Changing an antibody against NapD, step by step

The starting design is an antibody Fv that sits against the strands of the chaperone NapD from Ferrimonas, mostly through its heavy chain. All structures here are modelled, and all effects on binding are predicted from those models rather than measured.

Target: MGLNEAQTTQVKTLSDTVHISGLVVSCVAELEGEVIPALAQIPGCELHTKTDDGKLVVTLERESQQSTSDAMDAIAAIEGVLNTALAYHRVEQL

Starting design: VH: EVQLVQSGAEVKKPGSSVKVSCKASGGTSGFVYYSWVRQAPGQGLEWMGAILLQVGTPNYAQKFQGRVTITADESTSTAYMELSSLRSEDTAVYYCARQELPRSPPAYWGQGTLVTVSS VL: NFMLTQPHSVSESPGKTVTISCTRSSGSIGSNNVQWYQQRPGSAPTTVIYEHNKRPSGVPDRFSGSIDSSSNSASLTISGLKTEDEADYYCQSYGDNASYKVFGGGTKLTVL

Predicted structure:
């Protein structure tokens, strides 16, 4: 009778952190209508508002620093994006 | 928890300007968005504009373009709204509201500031 | 530009359920997050629903939000009505490219 109920406790998360970044994205005015949908396709990326001078305020939630970097590279590669400024980055435990 | 404390009530003459402050208790851990919303006696809520603290560039409702100036001072966690060329129909309670992005409840509201414009 | 249209008033008895509508005149209701605010007389508004259907901490689960694409509207539903629910209720959403906010005209809820 070797089964032990304590051994059924699983580690609840394999990804127990979340990386949260705030970004300010500048884009070519004529291409904004293309940039916004492209941002929406990036997992964890959310557009919150646009400033009066045309900058896009975006948050990005990812599982790791590498995944965050990959997503920021993808944002920067969107046709029409002129600049992506990191306003903050923090790591939270889930 | 965040408390927003607004400056006190003001009585103004037509043609003058008013500047209302909104000071937040507590620090920030992300983007902080301050909105200004007014409510005339017996009327509904009317959005005037907003500012993102970390960016410093405001957005204004079209109705108030040219008369409203919204600013913020990150070092004191204080937002300001200035309304110029006051008229009697500007008599209202002026509210500030603050929201941190993401993962936070959408807004904490200040207590309101009554501005009375009398001829 | 667009408008958010709410009924001027609704009433219902304690213990019952009320639904307050918020109809968007142009653009899609589903593409722009909807917030709901409660305002008691003499008090500042408080958020009861954000992002269509989420509740801030401390808001009872008898408050719920939904959207309906076919009518281009949002709804606030309050079940198990209590007398303290008597207040004005406002919906709010965003304009094109999230550049500004729009409030509905407000609904006075009376609990008889």
């Amino acid at each position: 009778m070797g089964l032990n109920e304590a051994q059924t406790t699983q580690v609840k998360t394999l990804s127990d952190t979340v990386h949260i970044s705030g970004l300010v994205v500048s884009c070519v005015a004529e291409l904004e209508g293309e940039v916004i949908p492209a941002l929406a396709q990036i997992p964890g990326c959310e557009l919150h508002t646009k400033t009066d001078d045309g900058k896009l305020v975006v948050t990005l939630e990812r599982e790791s620093q590498q995944s965050t970097s990959d997503a920021m590279d993808a944002i920067a590669a969107i046709e029409g994006v002129l600049n992506t400024a990191l306003a903050y980055h923090r790591v939270e435990q889930l | 928890e965040v408390q927003l404390v607004q400056s006190g009530a003001e009585v103004k003459k037509p043609g003058s300007s008013v500047k209302v402050s909104c000071k937040a208790s507590g620090g920030t851990s992300g983007f902080v968005y301050y909105s200004w919303v007014r409510q005339a006696p017996g009327q509904g809520l009317e959005w005037m504009g907003a500012i993102l603290l970390q960016v410093g560039t405001p957005n204004y409702a079209q109705k108030f373009q040219g008369r409203v100036t919204i600013t913020a001072d990150e070092s004191t966690s204080t937002a300001y709204m200035e309304l110029s060329s006051l008229r009697s129909e500007d008599t209202a309670v002026y509210y500030c509201a603050r929201q941190e992005l993401p993962r936070s409840p959408p807004a904490y509201w200040g207590q309101g500031t009554l501005v009375t414009v009398s001829s | 530009n667009f408008m958010l249209t709410q009924p001027h008033s609704v009433s219902e008895s304690p213990g019952k359920t009320v639904t307050i509508s918020c109809t968007r005149s142009s653009g899609s209701i589903g593409s722009n997050n909807v917030q709901w605010y409660q305002q008691r007389p003499g008090s500042a508004p408080t958020t009861v629903i954000y992002e269509h259907n989420k509740r801030p901490s401390g808001v009872p689960d008898r408050f719920s939000g939904s959207i309906d694409s076919s009518s281009n509207s949002a709804s606030l539903t309050i079940s198990g009505l209590k007398t303290e629910d008597e207040a004005d209720y406002y919906c709010q959403s965003y304009g094109d490219n999230a550049s500004y906010k729009v409030f509905g005209g407000g609904t006075k809820l009376t609990v008889l």

Numbering is sequential along each chain, and antibody residues are marked heavy or light. Heavy F31 lies across a largely nonpolar target patch that includes V57 and Y88. CDR-H2 meets the target loop at D52 and D53, CDR-H3 reaches target H48 and E61, and the backbone of light A98 hydrogen bonds to target T49. Each variant is made from the best design so far, called the baseline.

Light S99W puts a large aromatic in CDR-L3, where serine grazes target K50. Predicted affinity is similar to the baseline's, and the change is dropped. Tryptophan rests against target T49 and hydrogen bonds to it, but CDR-H2 loses contacts with target K50, T51 and D53, which may cancel the gain.

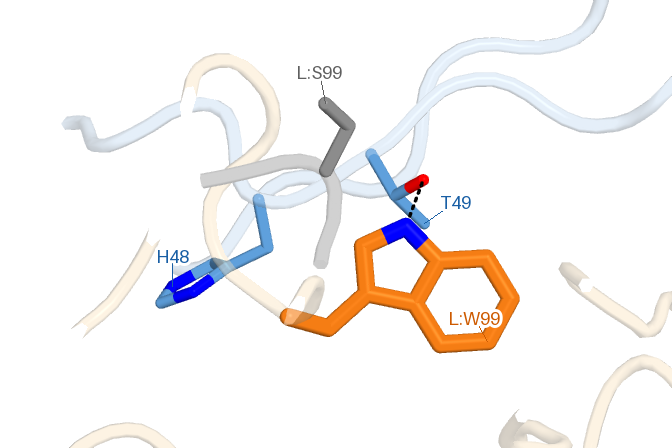
Light S99W overlaid near target H48 and T49, with the old side chain gray, the new one orange and target residues blue. Throughout, dashed lines are the polar contacts of just the one model drawn; some don't hold up in repeat predictions, and the text doesn't count them.

Heavy S29F replaces a CDR-H1 serine that touches target R90 and hydrogen bonds to it through the backbone. Modelled binding remains about unchanged, so serine stays. The pose shifts and phenylalanine only brushes target Y88 and R90, suggesting that the hydrogen bond is dispensable.

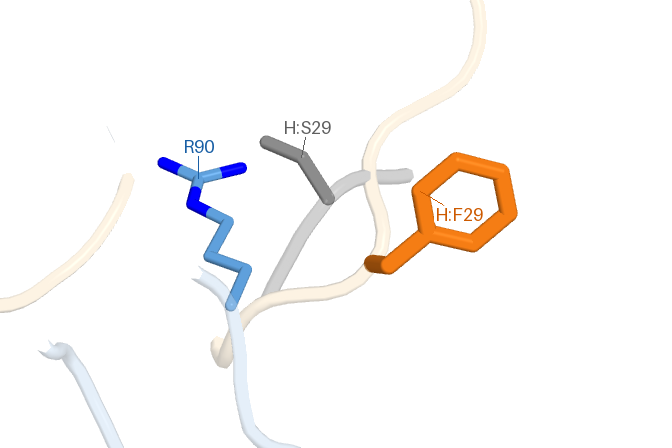
Heavy S29F beside target R90.

Heavy A107D adds a negative charge at a CDR-H3 position with no lasting target contact. The change is predicted to strengthen binding and joins the baseline. Aspartate makes no lasting contact either, but the pose shifts: heavy E100 forms a salt bridge with target R90, heavy V55 meets target V24, and heavy P102 trades target I20 and T59 for H48. Heavy L101 loses its backbone hydrogen bond to target Y88. The benefit is probably indirect, through how the loop sits.

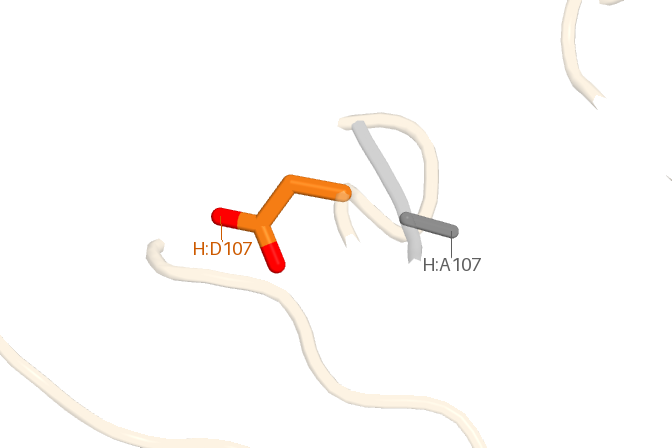
Heavy A107D overlaid, with no target residue close enough to draw.

Heavy Y33I exchanges a CDR-H1 tyrosine, which skims target T49 and V57, for a smaller branched side chain. This binder is expected to stick more tightly and becomes the baseline. Isoleucine just reaches target T49. Heavy N59 and L101 regain hydrogen bonds to target D52 and Y88, respectively, and heavy P102 returns to target I20, while the salt bridge to target R90 goes. Removing a bulky, little-used ring may let neighboring loops settle.

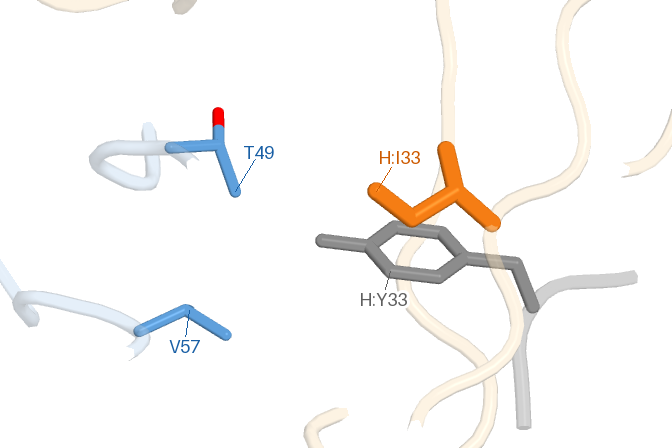
Heavy Y33I with target T49 and V57.

Heavy N59L changes a CDR-H2 asparagine that lies against target T51 and D52 and hydrogen bonds to the target backbone at K50 and D52. The computed hold is much looser, and the variant is discarded. Leucine still touches target D52, but the hydrogen bonds vanish and heavy T57 loses target T51 and D53. Leucine is close to asparagine in size, so the missing amide is the likely cause.

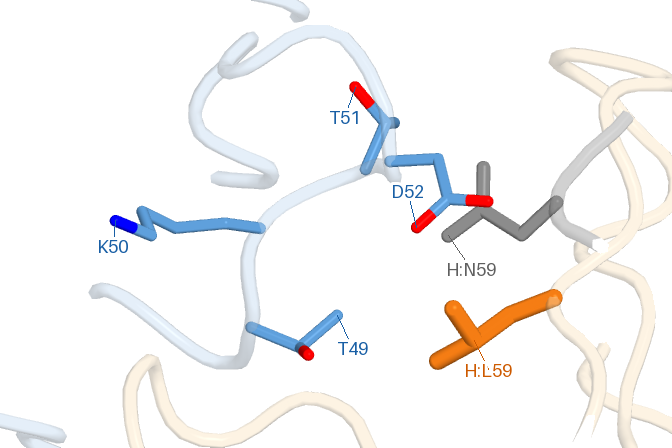
Heavy N59L with target T49, K50, T51 and D52.

Heavy F31I + heavy T57V alters two contact sites. The phenylalanine covers target G22, L23, V24, V57, T59, A87 and Y88, while the threonine touches target T51 and hydrogen bonds to target D53. Predicted binding is far weaker, and neither change is kept. No reliable pose emerges. Losing the flat ring, the hydroxyl or both could be responsible.

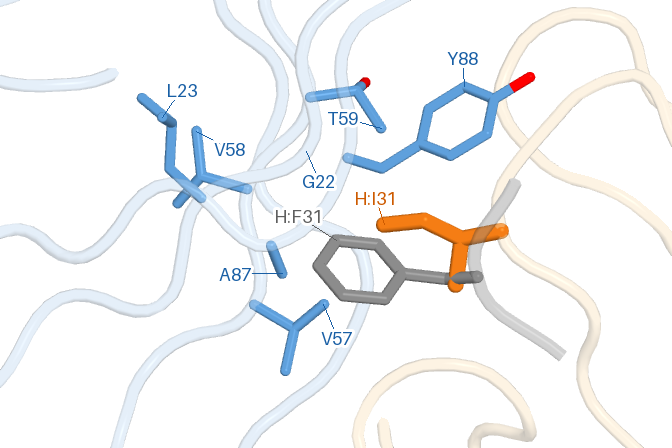
Heavy F31I with target G22, L23, V57, V58, T59, A87 and Y88.

Heavy F31W + light D96S enlarges the ring on that same patch and removes a CDR-L3 charge that grazes target K50. Computed affinity is far lower, so the baseline stands. The antibody cannot be placed with confidence. Tryptophan may be too large for the site, although the light chain change could also contribute.

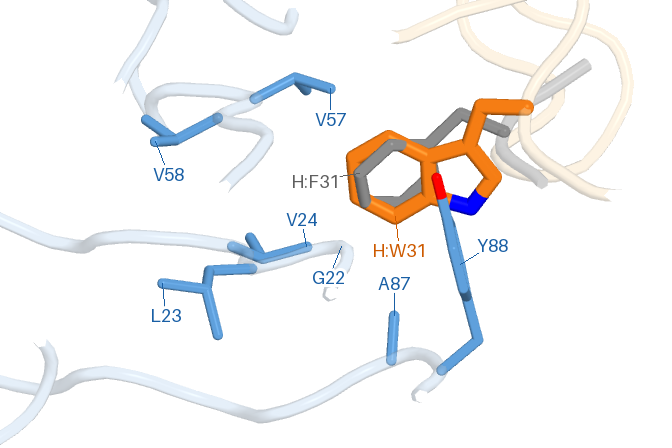
Heavy F31W with target G22, L23, V24, V57, V58, A87 and Y88.

Light S99Q lengthens a polar side chain that now brushes target T49 and K50. Modelled binding deteriorates, and serine is retained. Glutamine hydrogen bonds to target T49, but light N97 leaves target L47, and heavy R103 loses a salt bridge to target E92 along with an unfavorable approach to target R90. The losses seem to outweigh the new bond.

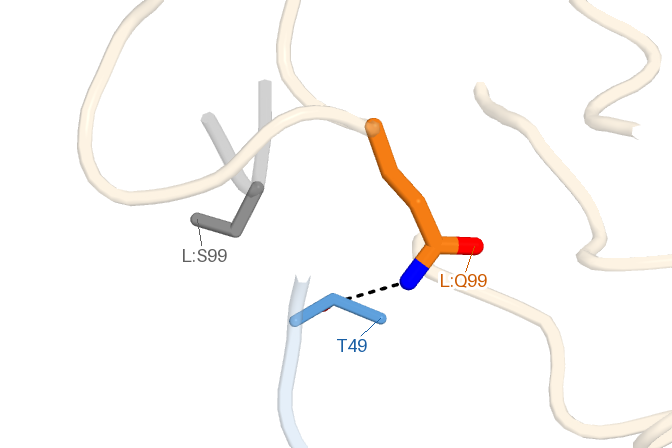
Light S99Q overlaid beside target T49.

Heavy N59K places a positive charge where asparagine bonds to the target backbone at K50 and D52. It is predicted to weaken binding and is set aside. Lysine keeps the bond to target K50 but forms no salt bridge with nearby D52. Heavy T57 and Y60 also lose hydrogen bonds to this target loop. An amide both donates and accepts hydrogen bonds, whereas lysine only donates, which may explain why it substitutes poorly.

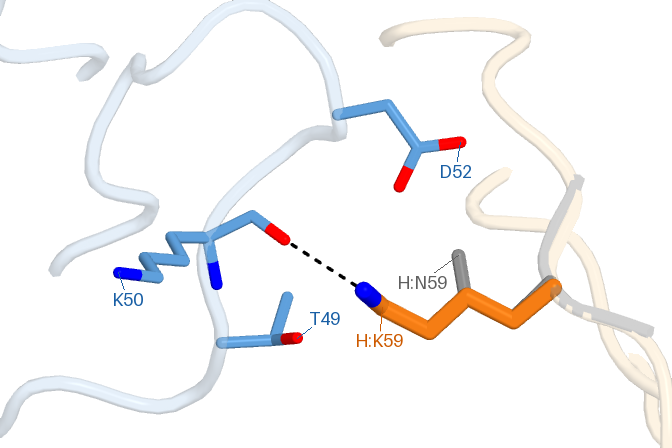
Heavy N59K overlaid near target T49, K50 and D52.

Heavy L101P changes a CDR-H3 leucine that leans on target H48 and hydrogen bonds through its backbone to target Y88. The binder is expected to stick about as before, and leucine stays. Proline keeps the histidine contact but loses the bond, and heavy R103 loses its salt bridge to target E61. New light chain contacts with target I36 and K50 may compensate.

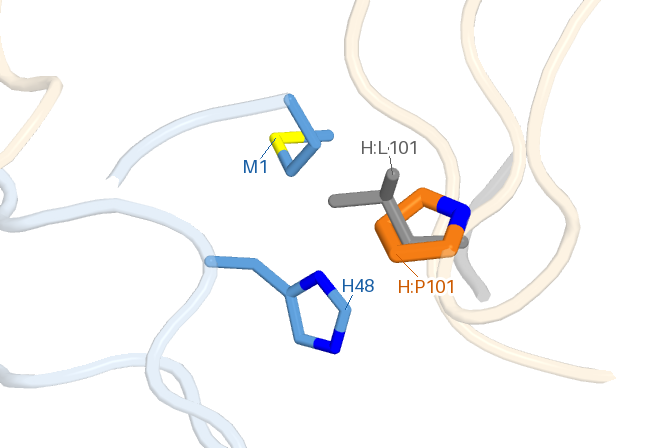
Heavy L101P with target M1 and H48.

Heavy L52I moves the branch point of a CDR-H2 side chain resting on target V57. The modelled hold is tighter, and the change is carried forward. Isoleucine touches the same valine. Heavy R103 no longer sits near the like charge of target R90, while contacts with target T59 and Y88 are trimmed elsewhere. A better fit or less repulsion is possible, but the contacts give no clear explanation.

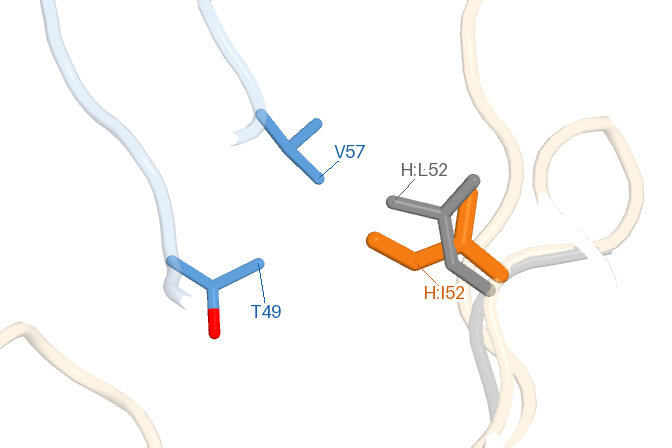
Heavy L52I with target T49 and V57.

Heavy F31Q substitutes a polar amide for the ring covering target G22, L23, V24, V57, A87 and Y88. Computed binding is much weaker, and phenylalanine remains. No dependable pose is found. Because this change comes alone, it is the clearest evidence that the patch favors a hydrophobic partner.

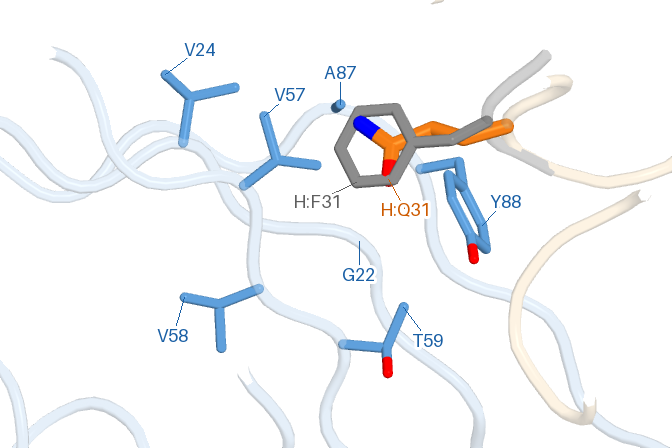
Heavy F31Q with target G22, V24, V57, V58, T59, A87 and Y88.

Heavy I52L + heavy S104G restores leucine against target V57 and removes a CDR-H3 side chain with no persistent target contact. Predicted affinity is far lower than the baseline's, and the pair is dropped. The pose is uncertain. This variant differs from the previous baseline only by the glycine, which points to that change, perhaps because it makes the loop too flexible.

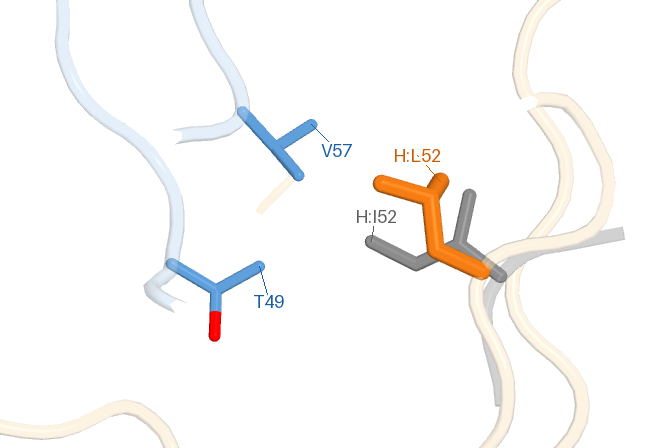
Heavy I52L laid onto the earlier pose, with target T49 and V57.

Light S99R brings a long, positive side chain to the position skimming target T49 and K50. Modelled binding is essentially unchanged, and the baseline stays. Arginine lies along target K50 and T51 and forms a salt bridge with target D52, while light D96 pairs with target K50. Repulsion between the arginine and that lysine may offset these gains.

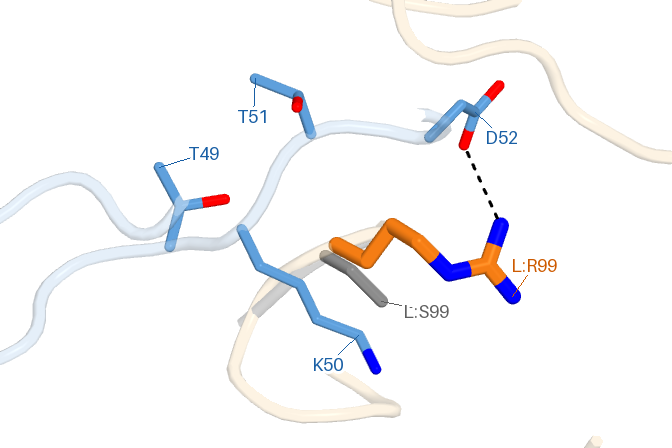
Light S99R with target T49, K50, T51 and D52.

Heavy R103A shortens a CDR-H3 arginine that has no stable target contact in this baseline. The change is predicted to weaken binding and is not kept. Alanine also lacks stable contacts, and heavy L101 regains its bond to target Y88, so the contacts do not explain the loss. Longer-range attraction between arginine and acidic target residues is one possibility.

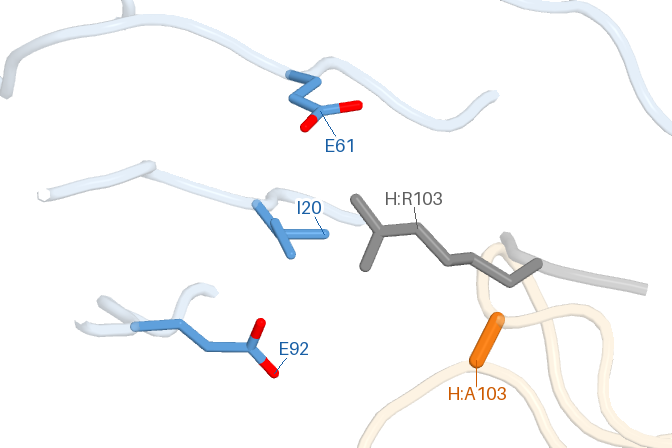
Heavy R103A with target I20, E61 and E92.

Heavy S104R + light N33P changes positions in CDR-H3 and CDR-L1, neither of which steadily touches the target. Predicted binding is stronger, and both changes enter the baseline. Arginine grazes target H48, while proline makes no lasting contact. Heavy P102 takes over target V57 from heavy I52, and heavy N59 loses target K50 and T51. The loops may be better positioned, but neither change can be credited alone.

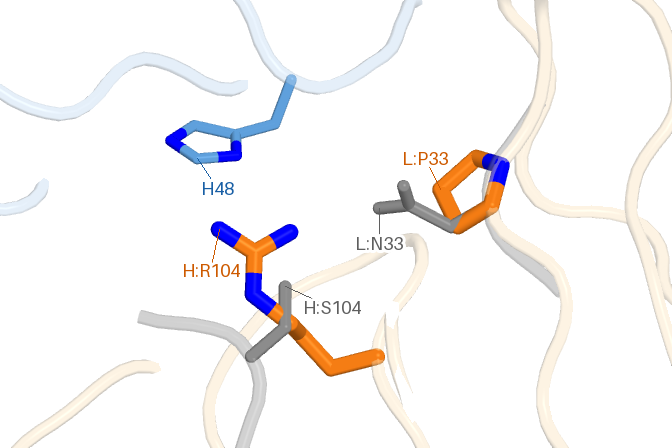
Heavy S104R + light N33P overlaid, with target H48.

The best design overall carries heavy Y33I + heavy L52I + heavy S104R + heavy A107D + light N33P. It is predicted to bind far better than the start, with a confidently modelled interface.

Final design: VH: EVQLVQSGAEVKKPGSSVKVSCKASGGTSGFVIYSWVRQAPGQGLEWMGAIILQVGTPNYAQKFQGRVTITADESTSTAYMELSSLRSEDTAVYYCARQELPRRPPDYWGQGTLVTVSS VL: NFMLTQPHSVSESPGKTVTISCTRSSGSIGSNPVQWYQQRPGSAPTTVIYEHNKRPSGVPDRFSGSIDSSSNSASLTISGLKTEDEADYYCQSYGDNASYKVFGGGTKLTVL

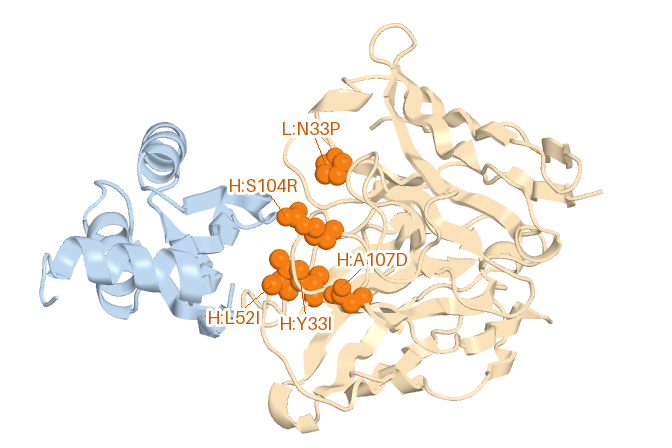
The final complex, with the target pale blue, the binder pale orange and changed side chains as orange spheres.

Against this face of NapD, the predictions favor phenylalanine at heavy 31, covering target G22, L23, V57, A87 and Y88. Beside target D52 they favor asparagine at heavy 59, with heavy T57 hydrogen bonding to target D53. Nonpolar heavy V55, L101 and P102 cover target V24, H48 and V57, while heavy S29 and E100 engage target R90.

Around that core, the predictions favor changes that add little direct contact: isoleucine at heavy 33 and 52, aspartate at heavy 107, and heavy R104 together with light P33. They also favor keeping heavy R103. They argue against glutamine at heavy 31, and less certainly isoleucine or tryptophan there, as well as leucine or lysine at heavy 59 and glycine at heavy 104. Larger side chains at light 99 add contacts without improving predicted binding.